# Reading substitutions in a minibinder against MobC

The target, plasmid mobilization relaxosome protein MobC from Flavobacteriaceae: MKKKRSERRQRNELVQFRLTAEEKQNFLARCEQAGLSGADYFRKTALKSKPLKSGAETALLIKLLASWGKIGGNINQIAKHYNSGHPTDIALGQSLLKEIEAMRTDLRQALGYDL

The starting binder, three helices in 73 residues: MKTLEELLEELREARRRYREERAKGESGVSAYAETVKELFIKIFEVLKEEAKKKGAEDFEKKAEESIEELKEL

The site lies on target helices between Glu57 and Ala110. It mixes nonpolar side chains, such as Leu60, Ile71, Ile78 and Met103, with polar ones, such as Asn74, Glu99 and Asp106. All structures and binding effects here are computed predictions, not measurements.

Each trial makes substitutions in the template, the best binder so far, and only an improvement replaces it.

## Trial 1: Ser27 to Tyr

Problem: Keep or toss Ser27 to Tyr, going by predicted binding?

Solution: Either; predicted binding is about the same. This loop serine only grazes the target's Lys53, and tyrosine merely brushes Lys53 and Glu57. The ring seems to find little to rest against.

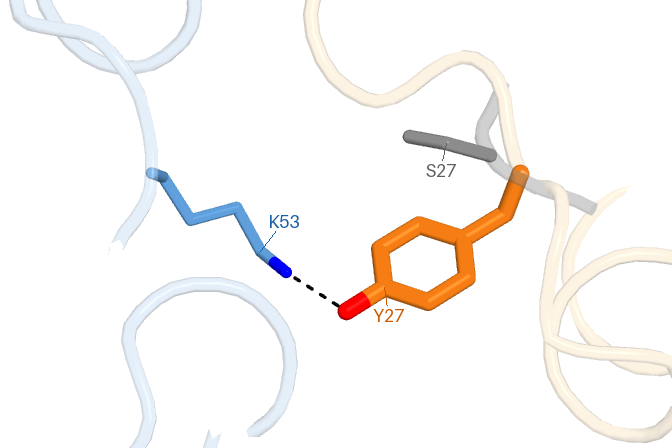
Ser27 to Tyr near the target's Lys53, with the old side chain gray, the new one orange and target residues blue. Only one of the repeated predictions is pictured each time, with dashes for its possible hydrogen bonds; the text goes by what most predictions agree on, which may be fewer bonds.

## Trial 2: Leu73 to Glu

Problem: True or false: Leu73 to Glu changes predicted binding very little.

Solution: True. The binder's last residue gives up packing against the target's Leu60, Lys63 and Leu64, and makes a backbone hydrogen bond to Lys63. Chain ends are often mobile, which may explain the tolerance.

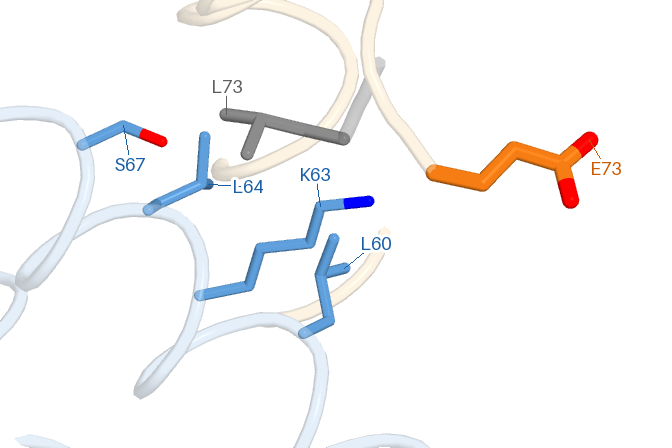
Leu73 to Glu with the target's Leu60, Lys63, Leu64 and Ser67.

## Trial 3: Leu4 to Trp, Leu11 to Lys, Phe40 to Trp

Problem: Make a call on these three substitutions: keep, cut, or indifferent?

Solution: Indifferent; modelled binding is flat. In the first helix, Trp4 still meets the target's Leu92, and Lys11 adds a salt bridge to the target's Glu99 while binder Arg15 loses its own. In the second, Trp40 trades the target's Ile100 and Met103 for Trp68, Ile75, Leu96 and Glu99. Gains and losses may cancel.

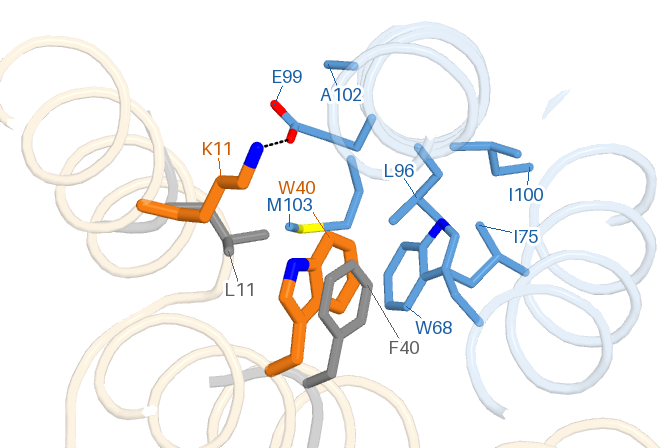
Phe40 to Trp and Leu11 to Lys with target residues including Trp68, Glu99 and Met103.

## Trial 4: Arg19 to Lys, Ala63 to Leu, Leu70 to Val

Problem: Would you keep or toss this trio?

Solution: Toss; predicted binding worsens. Position 19, in the first helix, swaps a salt bridge with the target's Asp106 for a hydrogen bond to Gln109. In the third helix, Leu63 settles against the target's Ile78, and Val70 retains its predecessor's contact with Ile71. These contacts reveal no clear culprit.

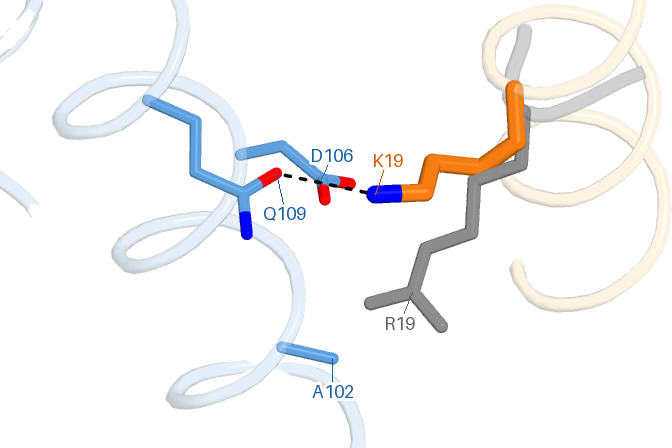
Arg19 to Lys with the target's Ala102, Asp106 and Gln109.

## Trial 5: Leu4 to Ala

Problem: True or false: Leu4 to Ala leaves computed binding much like the template's.

Solution: True. Even alanine reaches the target's Leu92, so bulk appears unnecessary at the start of the first helix.

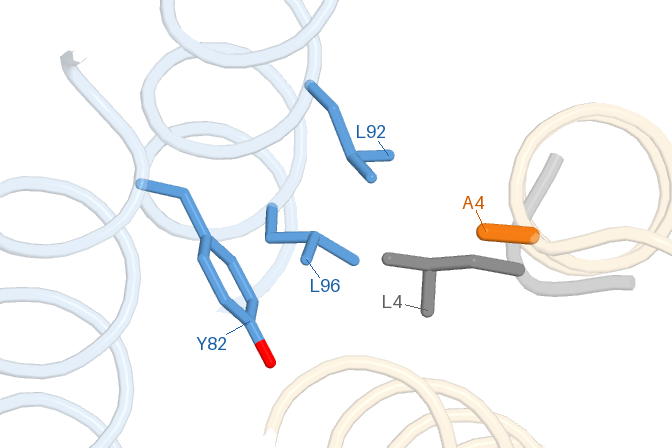
Leu4 to Ala with the target's Tyr82, Leu92 and Leu96.

## Trial 6: Tyr18 to Ala, Val29 to Leu, Ala33 to Lys

Problem: What is your call on this set: keep, cut, or indifferent?

Solution: Cut; modelled binding worsens. Ala18 loses tyrosine's light touch on the target's Asp106 and Ala110. In the second helix, Leu29 holds the target's Leu61 but loses Lys53 and Ala110. Ala33 nestles against the target's Leu60 and Leu61, whereas lysine only skims Leu60. A long, charged side chain plausibly suits that nonpolar patch poorly, though no substitution is tested alone.

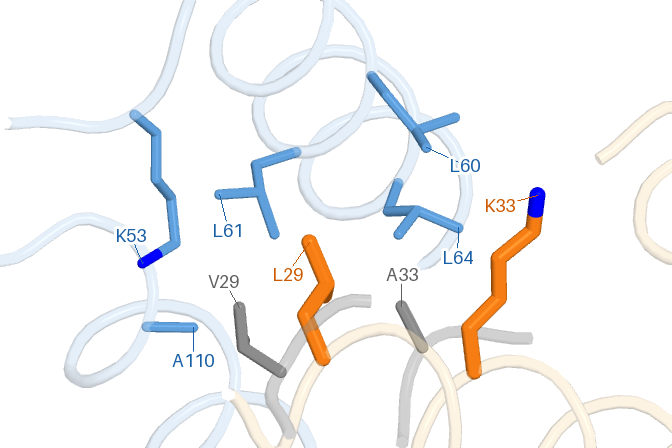
Val29 to Leu and Ala33 to Lys with the target's Lys53, Leu60, Leu61, Leu64 and Ala110.

## Trial 7: Glu5 to Trp

Problem: Keep or toss Glu5 to Trp?

Solution: Either; predicted binding hardly moves. Tryptophan preserves glutamate's contact with the target's Leu92 and adds Ala91. As at position 4, this end of the helix seems undemanding.

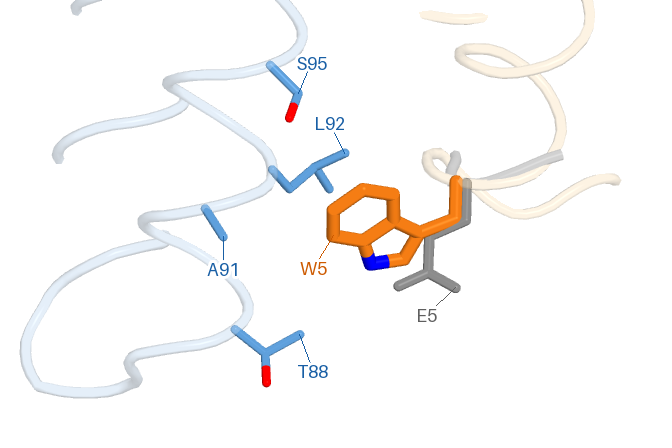
Glu5 to Trp with the target's Thr88, Ala91, Leu92 and Ser95.

## Trial 8: Arg19 to Leu

Problem: True or false: Arg19 to Leu makes little difference to predicted binding.

Solution: False; predicted binding improves, and Leu19 enters the template. Arginine's salt bridge with the target's Asp106 disappears, and leucine scarcely reaches that residue. Binder Arg15 switches its salt bridge from Glu99 to Asp106, while binder Phe40 and Phe44 gain the target's Ile71 and Ile78, respectively.

Removing a neighboring positive charge may help Arg15, but the same switch occurs in trials 3 and 4 without benefit, so it cannot be the whole explanation.

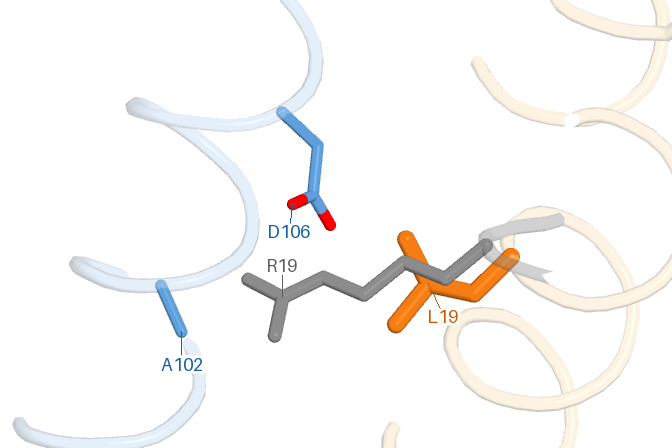
Arg19 to Leu with the target's Ala102 and Asp106.

## Trial 9: Lys62 to Phe

Problem: Give a verdict on Lys62 to Phe: keep, cut, or indifferent?

Solution: Cut; computed binding worsens. From the third helix, lysine lies along the target's Asn74 and Ile78 and hydrogen-bonds to Gln77. Phenylalanine touches all three but cannot make that bond, and binder Phe40 loses the target's Ile71. This partly polar surface probably prefers a flexible chain with a polar tip.

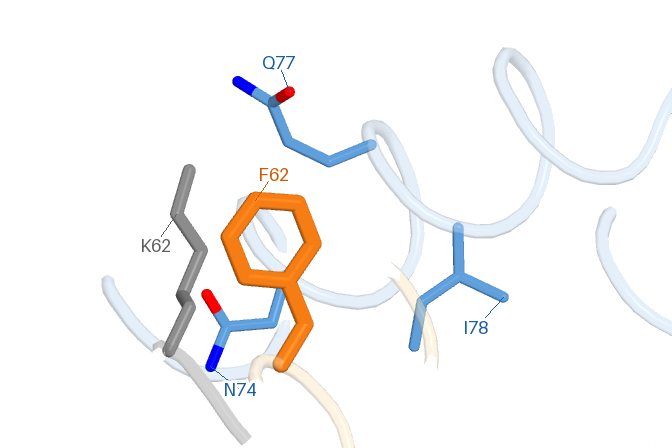
Lys62 to Phe with the target's Asn74, Gln77 and Ile78.

## Trial 10: Tyr32 to Asp, Ala63 to Val, Leu70 to Met

Problem: Are these three substitutions ones to keep or toss?

Solution: Toss; predicted binding is far worse, and the binder shifts on the target. Tyr32, in the second helix, covers the target's Met103, Asp106 and Leu107 and hydrogen-bonds to Asp106. Aspartate loses all this and barely reaches Glu57. Val63 grazes the target's Ile71 instead of Ile78, and Met70 moves from Ile71 to Leu64 and Ser67.

Replacing a ring with a negative charge beside the target's Asp106 is the likeliest cause, although the other substitutions may contribute.

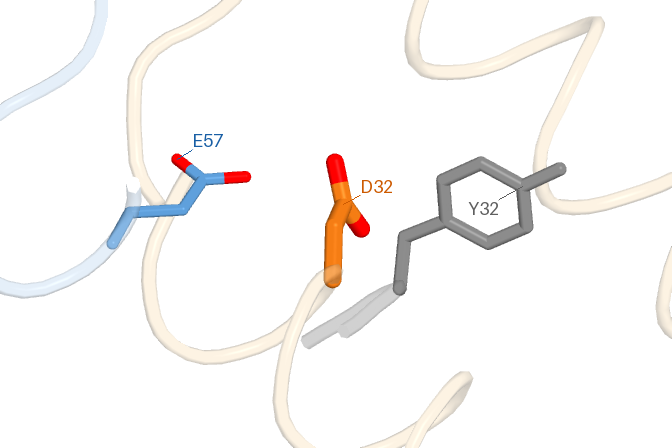
Tyr32 to Asp with the target's Glu57, the old binder laid onto the new pose.

## Trial 11: Lys54 to Arg

Problem: True or false: Lys54 to Arg has little effect on modelled binding.

Solution: True. Both long, positive side chains lean on the target's Tyr82 from the end of the second helix, apparently doing the same job.

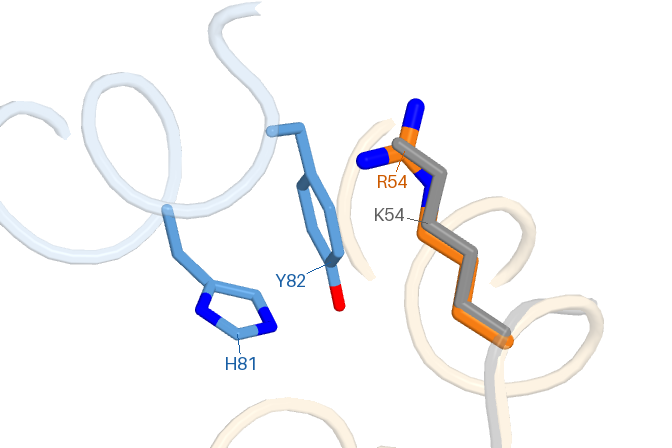
Lys54 to Arg with the target's His81 and Tyr82.

## Trial 12: Ser30 to Thr

Problem: Your call on Ser30 to Thr: keep, cut, or indifferent?

Solution: Indifferent; predicted binding is flat. Early in the second helix, both small hydroxyl side chains only brush the target's Glu57 and Leu61, so the added methyl seems to contribute little.

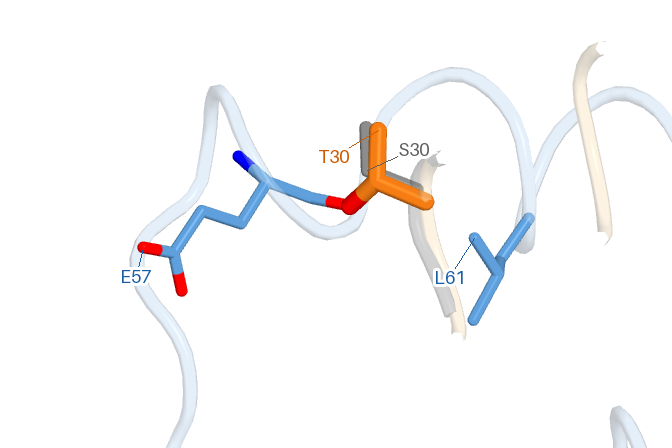
Ser30 to Thr with the target's Glu57 and Leu61.

## Trial 13: Arg12 to Lys, Val36 to Ile, Ala56 to Gly

Problem: Keep or toss this combination?

Solution: Keep; predicted binding improves, and all three join the template. Lys12, in the first helix, still rests on the target's Glu99 but lacks arginine's salt bridge. Ile36, in the second, retains the target's Trp68 and Met103 and exchanges Leu64 for Leu107. In the loop, Gly56 grazes the target's Tyr82 but no longer His81, while binder Phe59 gains Tyr82.

Isoleucine may fill its nonpolar space better, and glycine may let the loop settle, but the credit cannot be divided.

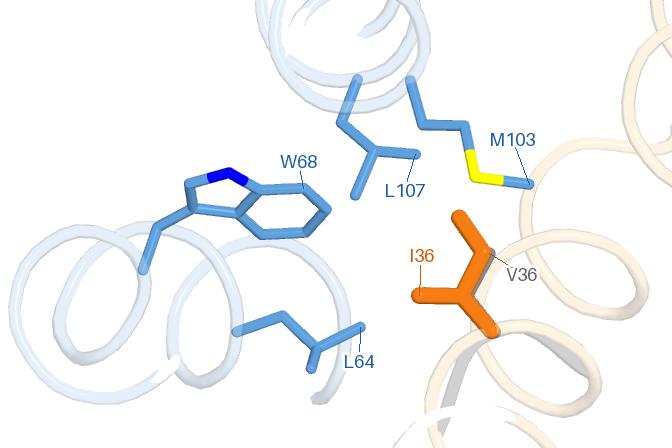
Val36 to Ile with the target's Leu64, Trp68, Met103 and Leu107.

## Trial 14: Ser27 to His, Ile36 to Met, Ala63 to Asn

Problem: True or false: together, these substitutions change predicted binding very little.

Solution: False; predicted binding deteriorates sharply. His27 gains a faint contact with the target's Lys53. Met36 meets the same target residues as isoleucine, Asn63 loses alanine's light touch on the target's Ile78, and binder Tyr32 loses the target's Leu107.

Such modest changes do not explain so large a drop. Methionine's flexibility or polar asparagine near a nonpolar surface could be responsible. Every set altering Ala63 has fared worse, though always with other substitutions present.

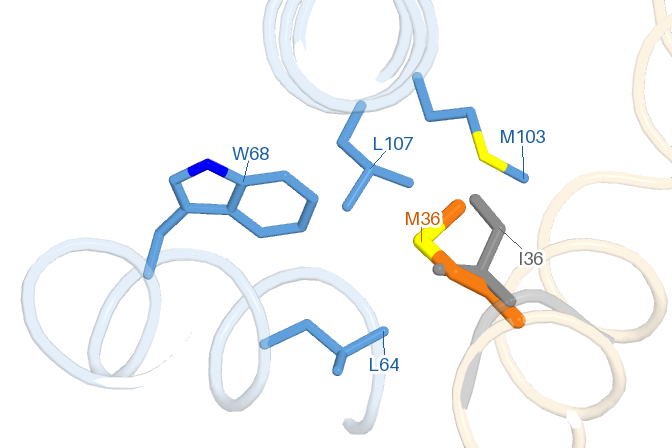
Ile36 to Met with the target's Leu64, Trp68, Met103 and Leu107.

## Trial 15: Ser66 to Asn

Problem: Make a call on Ser66 to Asn: keep, cut, or indifferent?

Solution: Indifferent; computed binding holds steady. Asparagine preserves this third-helix hydrogen bond to the target's Asn74 and adds some packing there. Either small polar side chain appears adequate.

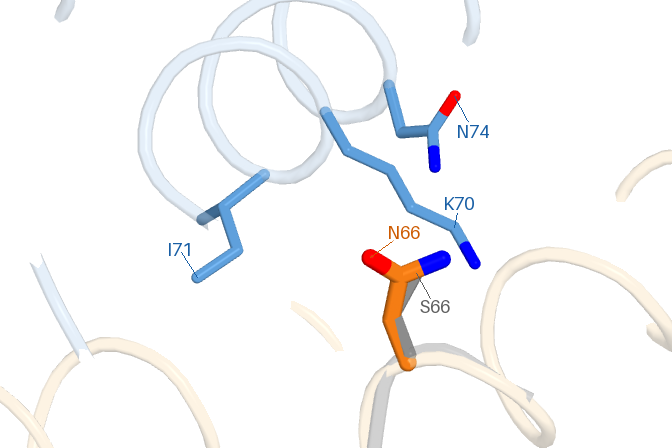
Ser66 to Asn with the target's Lys70, Ile71 and Asn74.

## Trial 16: Phe59 to His

Problem: Keep or toss Phe59 to His?

Solution: Either; predicted binding is about the same. Near the start of the third helix, histidine keeps the target's Ile78 and His81 but loses Gln77 and Tyr82. Binder Lys62 regains the hydrogen bond to Gln77 that lapsed in trial 13, perhaps compensating.

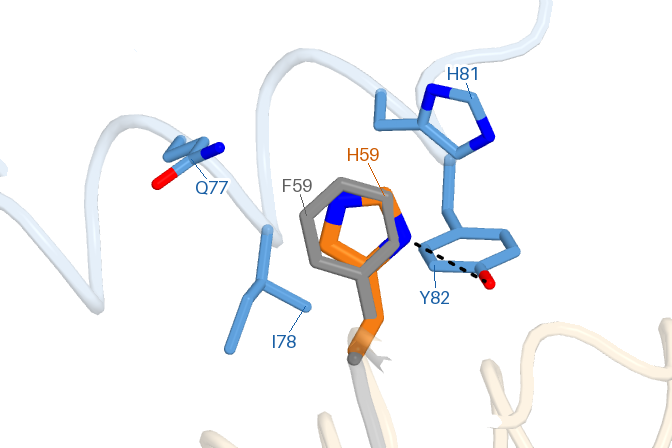
Phe59 to His with the target's Gln77, Ile78, His81 and Tyr82.

## The resulting design

The best design carries Arg12 to Lys, Arg19 to Leu, Val36 to Ile and Ala56 to Gly. Its predicted binding is far better than the starting binder's, and its interface is modelled with confidence.

Its sequence: MKTLEELLEELKEARRRYLEERAKGESGVSAYAETIKELFIKIFEVLKEEAKKKGGEDFEKKAEESIEELKEL

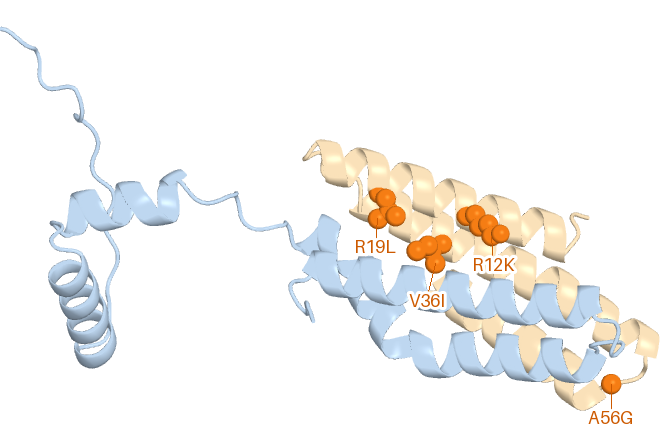
The whole final complex, target pale blue and binder pale orange, with side chains that differ from the start as orange spheres.

## What MobC wants from a binder

The predictions favor a nonpolar second helix. Binder Ile36, Phe40, Ile43, Phe44 and Leu47 cover the target surface formed by Trp68, Ile71, Ile75, Ile78 and Met103, while compact Val29 and Ala33 meet the target's Leu61. Binder Tyr32 supplies both a ring for packing and a hydroxyl for the target's Asp106.

Around that core, they favor binder Arg15 paired with Asp106, leucine over arginine at 19, and lysine over phenylalanine at 62. A small polar residue at 66 suits the target's Asn74, and either ring tested at 59 suits its His81. Binder positions 4, 5, 27, 30, 54 and 73 tolerate the single substitutions tried.

Aspartate at 32, lysine at 33, methionine at 36 and larger residues at 63 are best avoided, though each is suspect only as part of a group. Extra salt bridges are no goal in themselves, since both predicted improvements give one up at a substituted position.